Client: Which surface of my target, an MmcQ/YjbR family DNA-binding protein from an unclassified Salinibacterium, does this nanobody cover?

Target: MLAPALETVLDDLPGAQPSYPFGPGTRVYKVGGRIFALCSDRGTSISLKCDPIESEGLRRAFPGITPGYHLNKQHWITVALDGNVPEDLVLELTASSYRLVFNALTRAQRAWVLANPHD

Starting nanobody: QVQLQESGGGLVQPGGSLRLSCAASGRTSGIKRMSWFRQAPGKEREFVATAPGSIPLTFYADSVQGRFTVSRDNAKNTVYLQMNSLKPEDTAVYYCAILIRLGENENYVYWGQGTQVTVSS

Computed backbone of the complex, before any changes:
Amino acid sequence: MLAPALETVLDDLPGAQPSYPFGPGTRVYKVGGRIFALCSDRGTSISLKCDPIESEGLRRAFPGITPGYHLNKQHWITVALDGNVPEDLVLELTASSYRLVFNALTRAQRAWVLANPHD
Amino acid sequence: QVQLQESGGGLVQPGGSLRLSCAASGRTSGIKRMSWFRQAPGKEREFVATAPGSIPLTFYADSVQGRFTVSRDNAKNTVYLQMNSLKPEDTAVYYCAILIRLGENENYVYWGQGTQVTVSS
Repeated sequence: MLAPALETVLDDLPGAQPSYPFGPGTRVYKVGGRIFALCSDRGTSISLKCDPIESEGLRRAFPGITPGYHLNKQHWITVALDGNVPEDLVLELTASSYRLVFNALTRAQRAWVLANPHD
Repeated sequence: QVQLQESGGGLVQPGGSLRLSCAASGRTSGIKRMSWFRQAPGKEREFVATAPGSIPLTFYADSVQGRFTVSRDNAKNTVYLQMNSLKPEDTAVYYCAILIRLGENENYVYWGQGTQVTVSS
């Protein structure tokens, strides 16, 4: 189960939509067609895009943060959602992942995502 | 229903600054994002800036990036737009827009009446 605060952040991000492209066990969030978060459906972990230098520091500081096992390990981390990684850090990392993916979109894609006031 | 009260528009010289405010009242639970749009005469309404409620991220149109800052006071359900280094091209009616989740897969956008910003040399 995802914590309510985390679900709220994911729901509030412009153009973010959940889907299950790999079946019901993994919830995938995309913006502009690109993945920024993968959650286990039971809410036990979340995989996020992360700067490689920041990722290295986070993994040393928190045993609950490991290299992304589904994605490029240099640019993705997996965060255990068992309470050992502080919730405010989980939310910050989620927001940072969204920003990284959003900023990598083309100018036209970013404009399209932001122009729709509905989602 | 949601009521939006915008303020802070006016006439300013190029290079000047203005600060817009938009306060939301009424049924304000479930606000997902608070946003600013603008419309110049003869042009389509365009996105300016947005602030999601649950995280301290902000997003801007390319044309205002670096000059405008959007912020929220969630306790007051109020969004602000600090506009610096204003240009004649920024002349427009500025609209507050509030995206509210009312139920599962039910979102609504409420629009303010607009406030005029005029930048003239």

Consultant: It covers an acidic stretch around D11 and D12, the neighboring P14, a helical face including A95, Y98 and F102, and the tail around P117. Numbering is sequential along each chain, without an antibody scheme. All structures and outcomes here are model predictions, plausible but untested by experiment.

Client: What does G53A/L99D/V109T do to the nanobody?

Consultant: G53 in CDR2 grazes the target's D12, while L99 and V109 in CDR3 meet its tail. The mutant is predicted to boost binding and becomes the reference. D99 rests against P117, T109 eases away, and the binder's R33 gains a hydrogen bond to P117's backbone. Polar side chains may suit the tail, though no change is isolated.

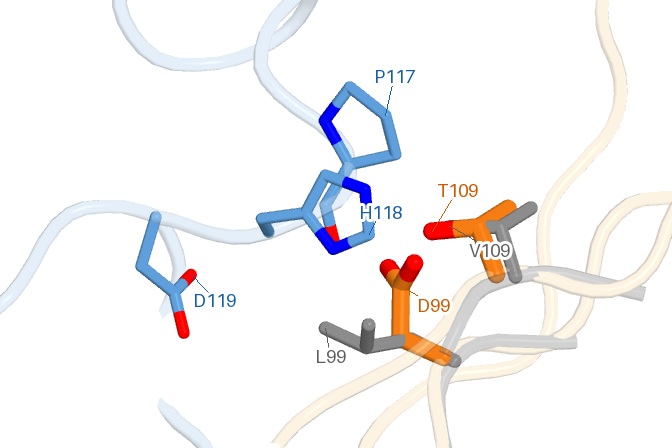
L99D/V109T beside target P117, H118 and D119, with old side chains gray, new ones orange and target residues blue. The close-ups each come from a single predicted structure, whose polar contacts are dashed; some don't hold up in repeat predictions, and the text doesn't count them.

Client: And I55G/F59W/T109R on that reference?

Consultant: In CDR2, I55 touches the target's V9, L91 and A95, and F59 lies against P14, Y98, F102 and L114; T109 skims the tail. Predicted binding is greatly reduced, with no reliable placement. Glycine removes a hydrophobic contact, and tryptophan may be too large.

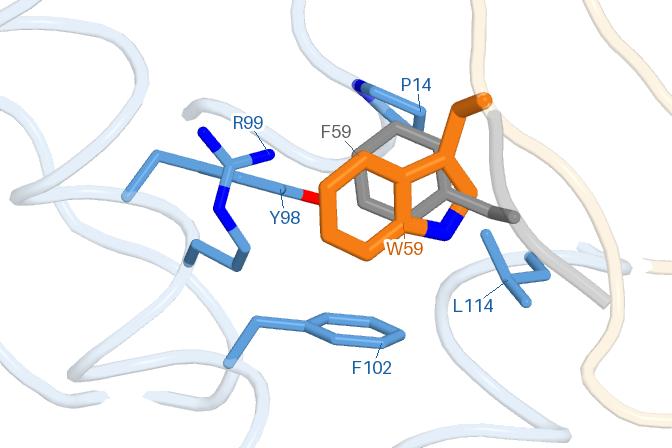
F59W amid target P14, Y98, F102 and L114.

Client: What about I31K/R33K in CDR1?

Consultant: I31 brushes the target's D12. R33 hydrogen-bonds to the D12 and P117 backbones, touches P14 and pairs with D119. The pair is expected to hurt badly, leaving the complex uncertain. Lysine keeps the charge but probably cannot reproduce arginine's spread of hydrogen bonds.

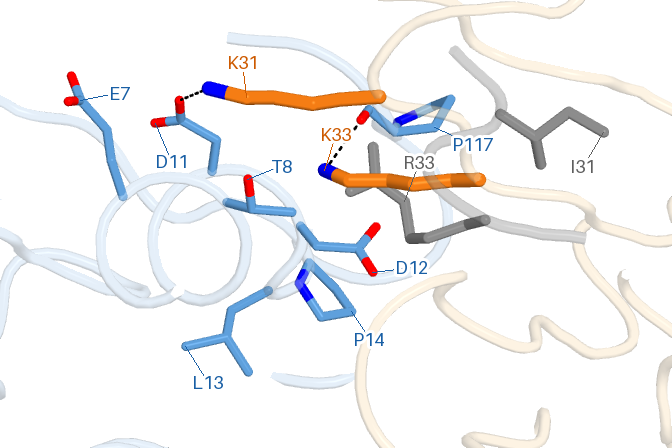
I31K/R33K near target D12, P14 and P117.

Client: S54I/F59Y/D99S?

Consultant: S54 hydrogen-bonds to the target's D12, F59 occupies the hydrophobic patch around Y98, and D99 meets P117. This mutant is predicted to bind far worse, and no dependable arrangement emerges. Isoleucine lacks serine's hydroxyl, while tyrosine adds one in greasy surroundings; either could matter.

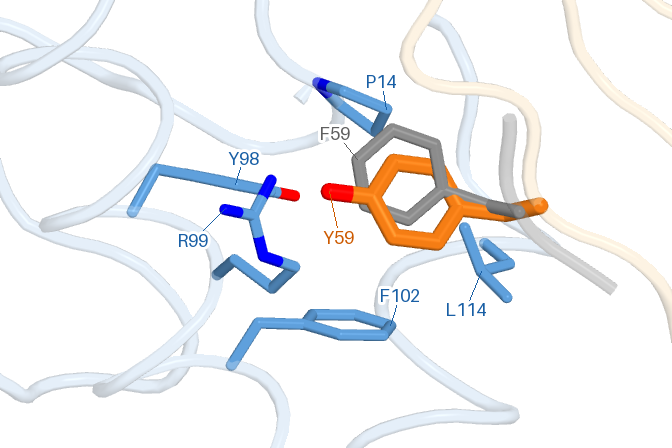
F59Y among target P14, Y98, F102 and L114.

Client: How does R33P/S54D fare?

Consultant: Both original residues hydrogen-bond to the target's D12. The combination is computed to be highly unfavorable, without a trustworthy binding mode. Proline cannot donate those bonds, and aspartate would likely repel D12.

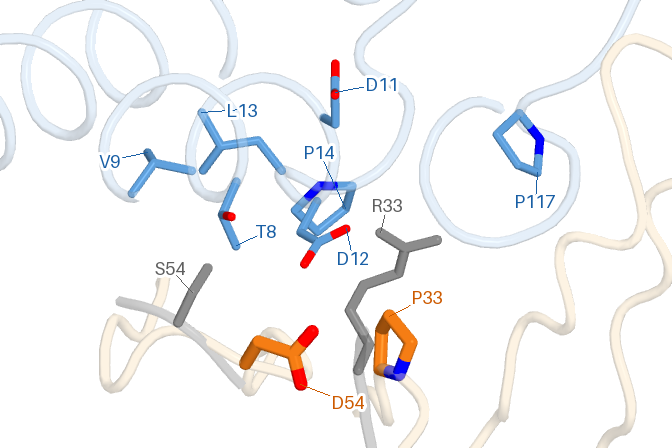
R33P/S54D around target D11, D12 and P14.

Client: Suppose I make S54G/L57R?

Consultant: S54 contacts the target's V9 and D12, and L57 leans on A95. The changes are predicted to diminish binding sharply, and the docking is unresolved. Glycine gives up the hydroxyl, and arginine may clash electrostatically with the target's R99.

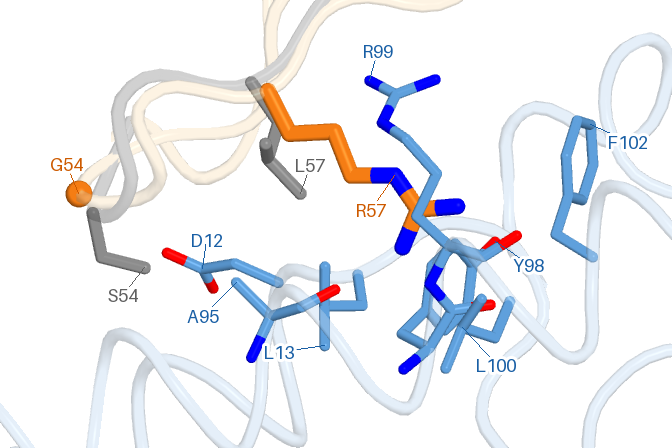
S54G/L57R laid onto the reference pose, near target D12, A95 and R99.

Client: And R33N/D99N?

Consultant: R33 spans the target's D12 and tail, where D99 touches P117. Predicted binding is much reduced, with no convincing fit. Asparagine is probably too short to bridge as arginine does, and it has no charge.

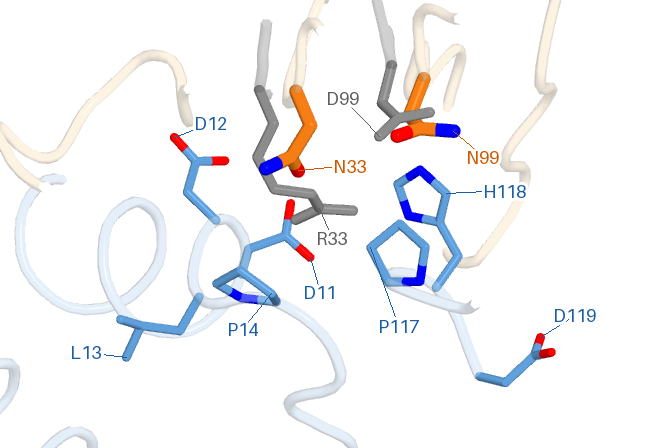
R33N/D99N near target D12, P117 and D119.

Client: What happens with L57I/F59Y/Y108Q?

Consultant: L57 meets the target's A95, F59 sits in the hydrophobic patch, and CDR3's Y108 has no lasting contact. The mutant is expected to hurt considerably. Y59 loses F102, I57 only skims A95, and the binder's I55 leaves L91 and A95. CDR2 seems to sit less snugly on the helix.

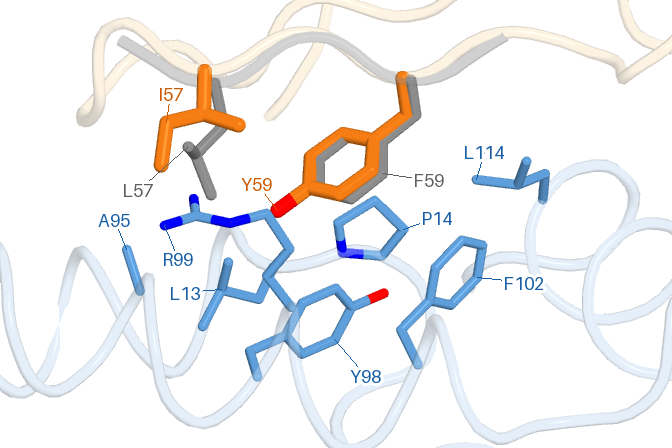
L57I/F59Y against target A95, Y98 and F102.

Client: R33L/I55F?

Consultant: R33 bonds to the target's backbone, and I55 nestles against V9, L91 and A95. This is predicted to bind much worse, its position left in doubt. Leucine offers no side-chain hydrogen bonds, and phenylalanine may overfill its site.

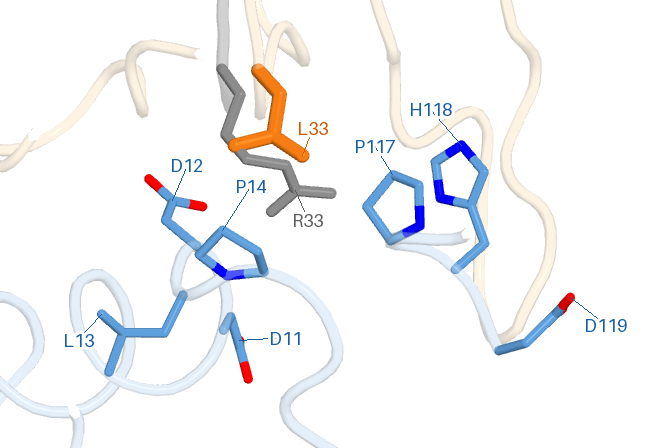
R33L near target D12, P14 and P117.

Client: What about I55V/Y108K?

Consultant: I55 has those same hydrophobic partners, and Y108 has no regular one. Predicted binding is improved, so this becomes the reference. V55 keeps the target's V9, the binder's P52 gains P14, and K108 makes no stable contact. A smaller branched residue may let CDR2 settle, though lysine's charge could also contribute.

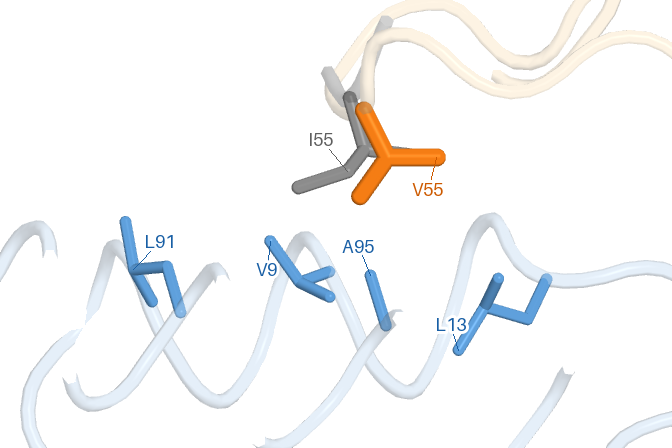
I55V beside target V9, L91 and A95.

Client: And P52R/S54Y?

Consultant: P52 lies on the target's D12 and P14, and S54 hydrogen-bonds to D12. The pair is computed to be very unfavorable, yielding no credible complex. Both replacements are probably too bulky for this close approach.

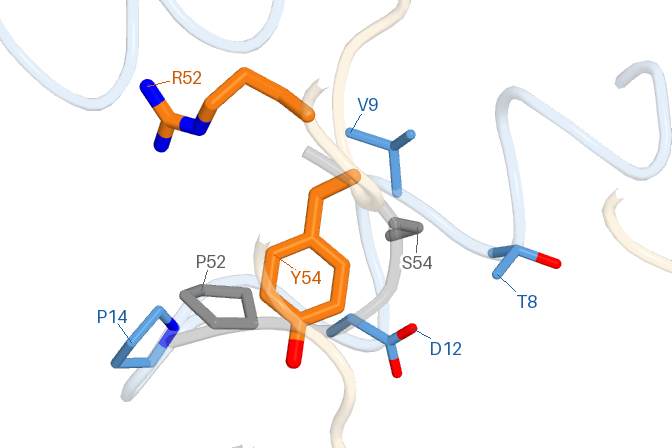
P52R/S54Y beside target V9, D12 and P14.

Client: How about I31L/A53K?

Consultant: Both positions only graze the target's D12. Predicted binding is essentially unchanged, and the reference stays. The new residues remain peripheral, with K53 forming no salt bridge, which may explain the tolerance.

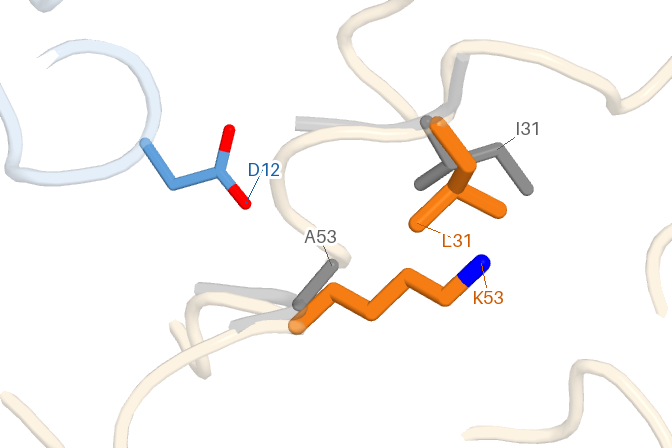
I31L/A53K near target D12.

Client: S54I/L57F?

Consultant: S54 bonds to the target's D12 through side chain and backbone, and L57 touches A95. The mutant is predicted to diminish binding. F57 adds contact with R99, but I54 keeps only the backbone bond, and the binder's P52 and R101 lose D12. That loosening likely outweighs the gain.

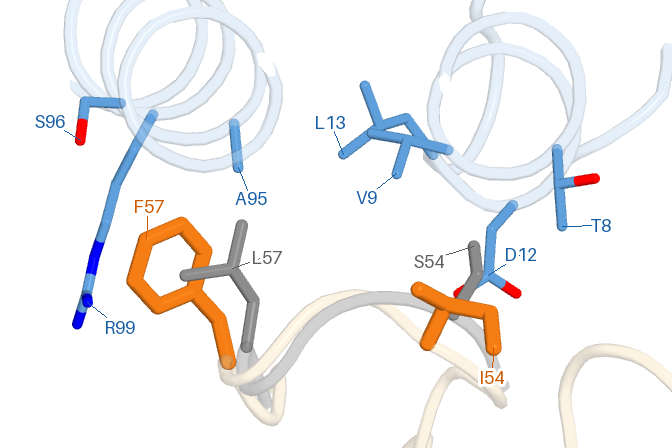
S54I/L57F near target D12, A95 and R99.

Client: What does S54F/D99S/T109S give?

Consultant: S54 holds the target's D12, while D99 and T109 border P117. These changes are expected to hurt substantially. Both new serines touch H118 and F54 reaches T8, but the side-chain bond to D12 disappears, as does the salt bridge from the binder's R101. Again, the missing hydroxyl may be responsible.

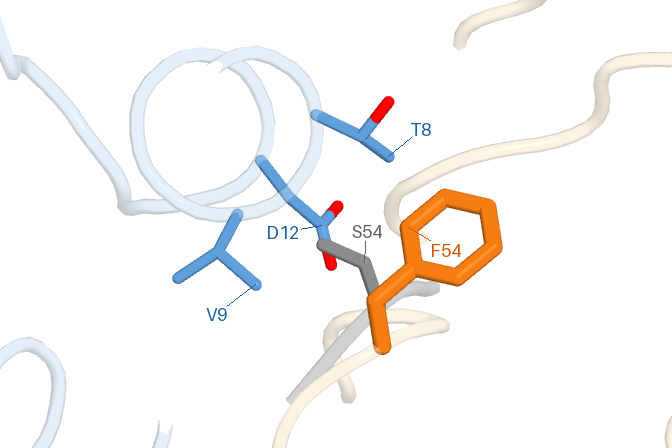
S54F beside target T8, V9 and D12.

Client: And P52V/N105D?

Consultant: P52 rests on the target's D12 and P14; N105 in CDR3 has no persistent partner. The mutant is predicted to bind better and is the new reference. V52 keeps both contacts, D105 makes no steady one, and the framework's F47 gains the target's A115. Compact valine seems to fit, but the contacts don't clearly explain the gain.

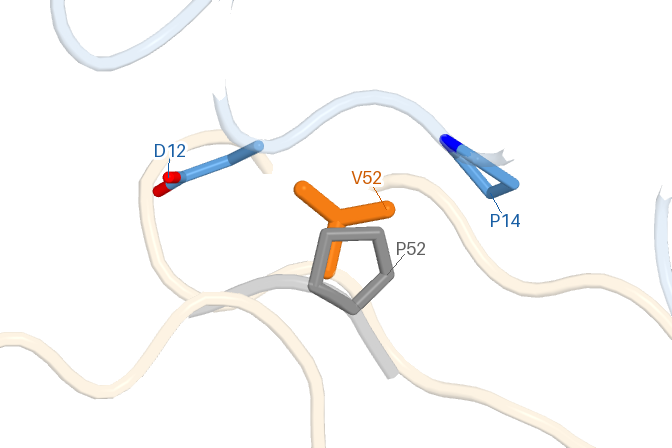
P52V against target D12 and P14.

Client: S54V/V55A/T109P?

Consultant: S54 bonds to the target's D12, V55 touches V9 and A95, and T109 skims the tail. Predicted binding is strongly reduced. V54 loses the hydrogen bond, A55 loses its contacts, and the binder's K32 releases D11. Alanine is probably too short, compounding the loss at D12.

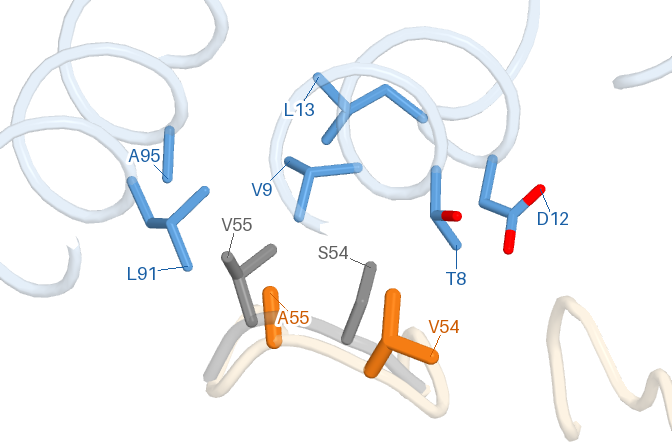
S54V/V55A near target V9, D12 and A95.

Client: What about R33F/T58E/D99T?

Consultant: R33 now hydrogen-bonds to the target's D12 backbone and H118, T58's backbone bonds to R99, and D99 brushes the tail. This is computed to be markedly unfavorable. E58 keeps the backbone bond, but F33 merely leans on P14 and P117, and the binder's K32 loses its salt bridge to D11. Hydrophobic contact apparently cannot replace the polar links.

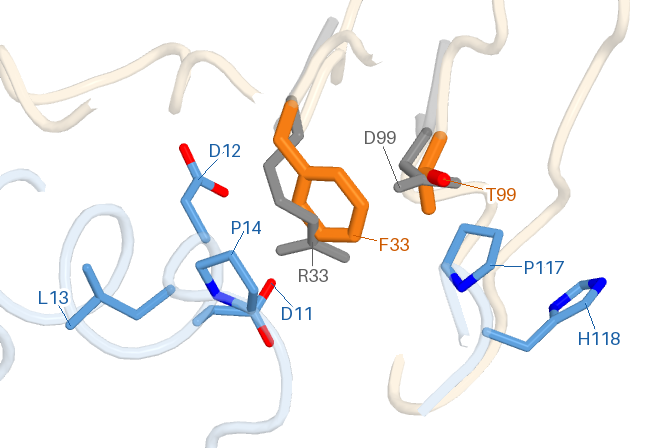
R33F/D99T near target D12, P14, P117 and H118.

Client: And F59A/K108Y?

Consultant: F59 contacts the target's P14, Y98, R99, F102 and L114, while K108 grazes H118. The mutant is predicted to bind worse. A59 retains only L114, and Y108 has no consistent contact. The vacated patch is the likely cost, although the lysine may count too.

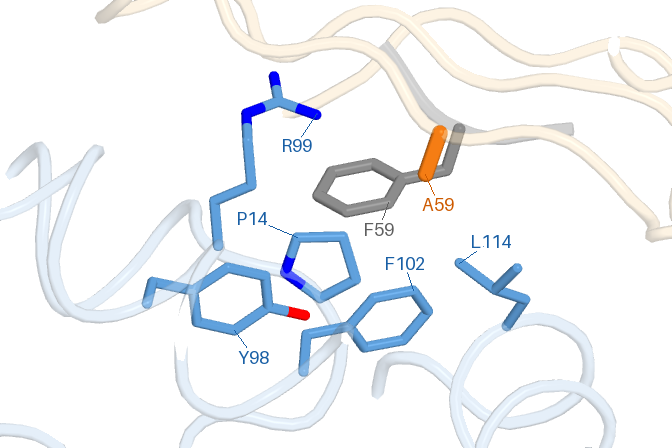
F59A amid target P14, Y98, F102 and L114.

Client: Which design comes out best?

Consultant: The one carrying P52V/G53A/I55V/L99D/N105D/Y108K/V109T, which is predicted to bind far better than the start and has a confidently modelled interface.

Final nanobody: QVQLQESGGGLVQPGGSLRLSCAASGRTSGIKRMSWFRQAPGKEREFVATAVASVPLTFYADSVQGRFTVSRDNAKNTVYLQMNSLKPEDTAVYYCAIDIRLGEDENKTYWGQGTQVTVSS

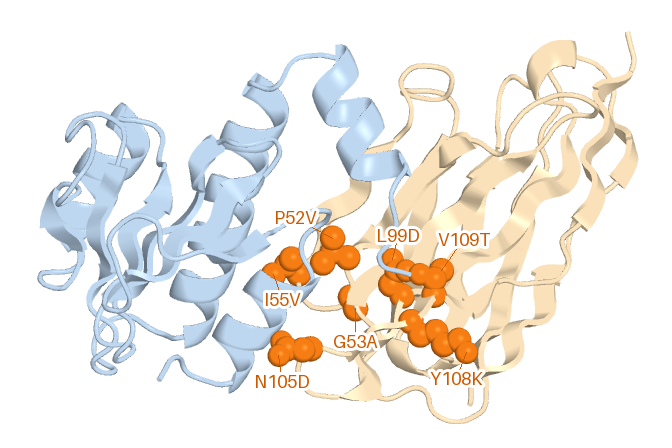
The final complex, target pale blue and binder pale orange, with side chains that differ from the start as orange spheres.

Client: So what does this target want from a binder?

Consultant: The predictions favor positive and hydrogen-bonding groups around its D11 and D12: the binder's K32 and R101 for salt bridges, R33 for backbone bonding, and small S54 for its hydroxyl. The hydrophobic face suits F59, with compact V52 and V55 and L57 nearby. Framework residues F37, F47 and D62 meet the target's P117, L114 and R107, respectively. Binder positions 31 and 53 appear tolerant.

The predictions argue against replacing R33, S54 or F59, even conservatively, and against a tiny or aromatic residue at 55. Every mutant combines changes, so these single-position preferences remain inferences.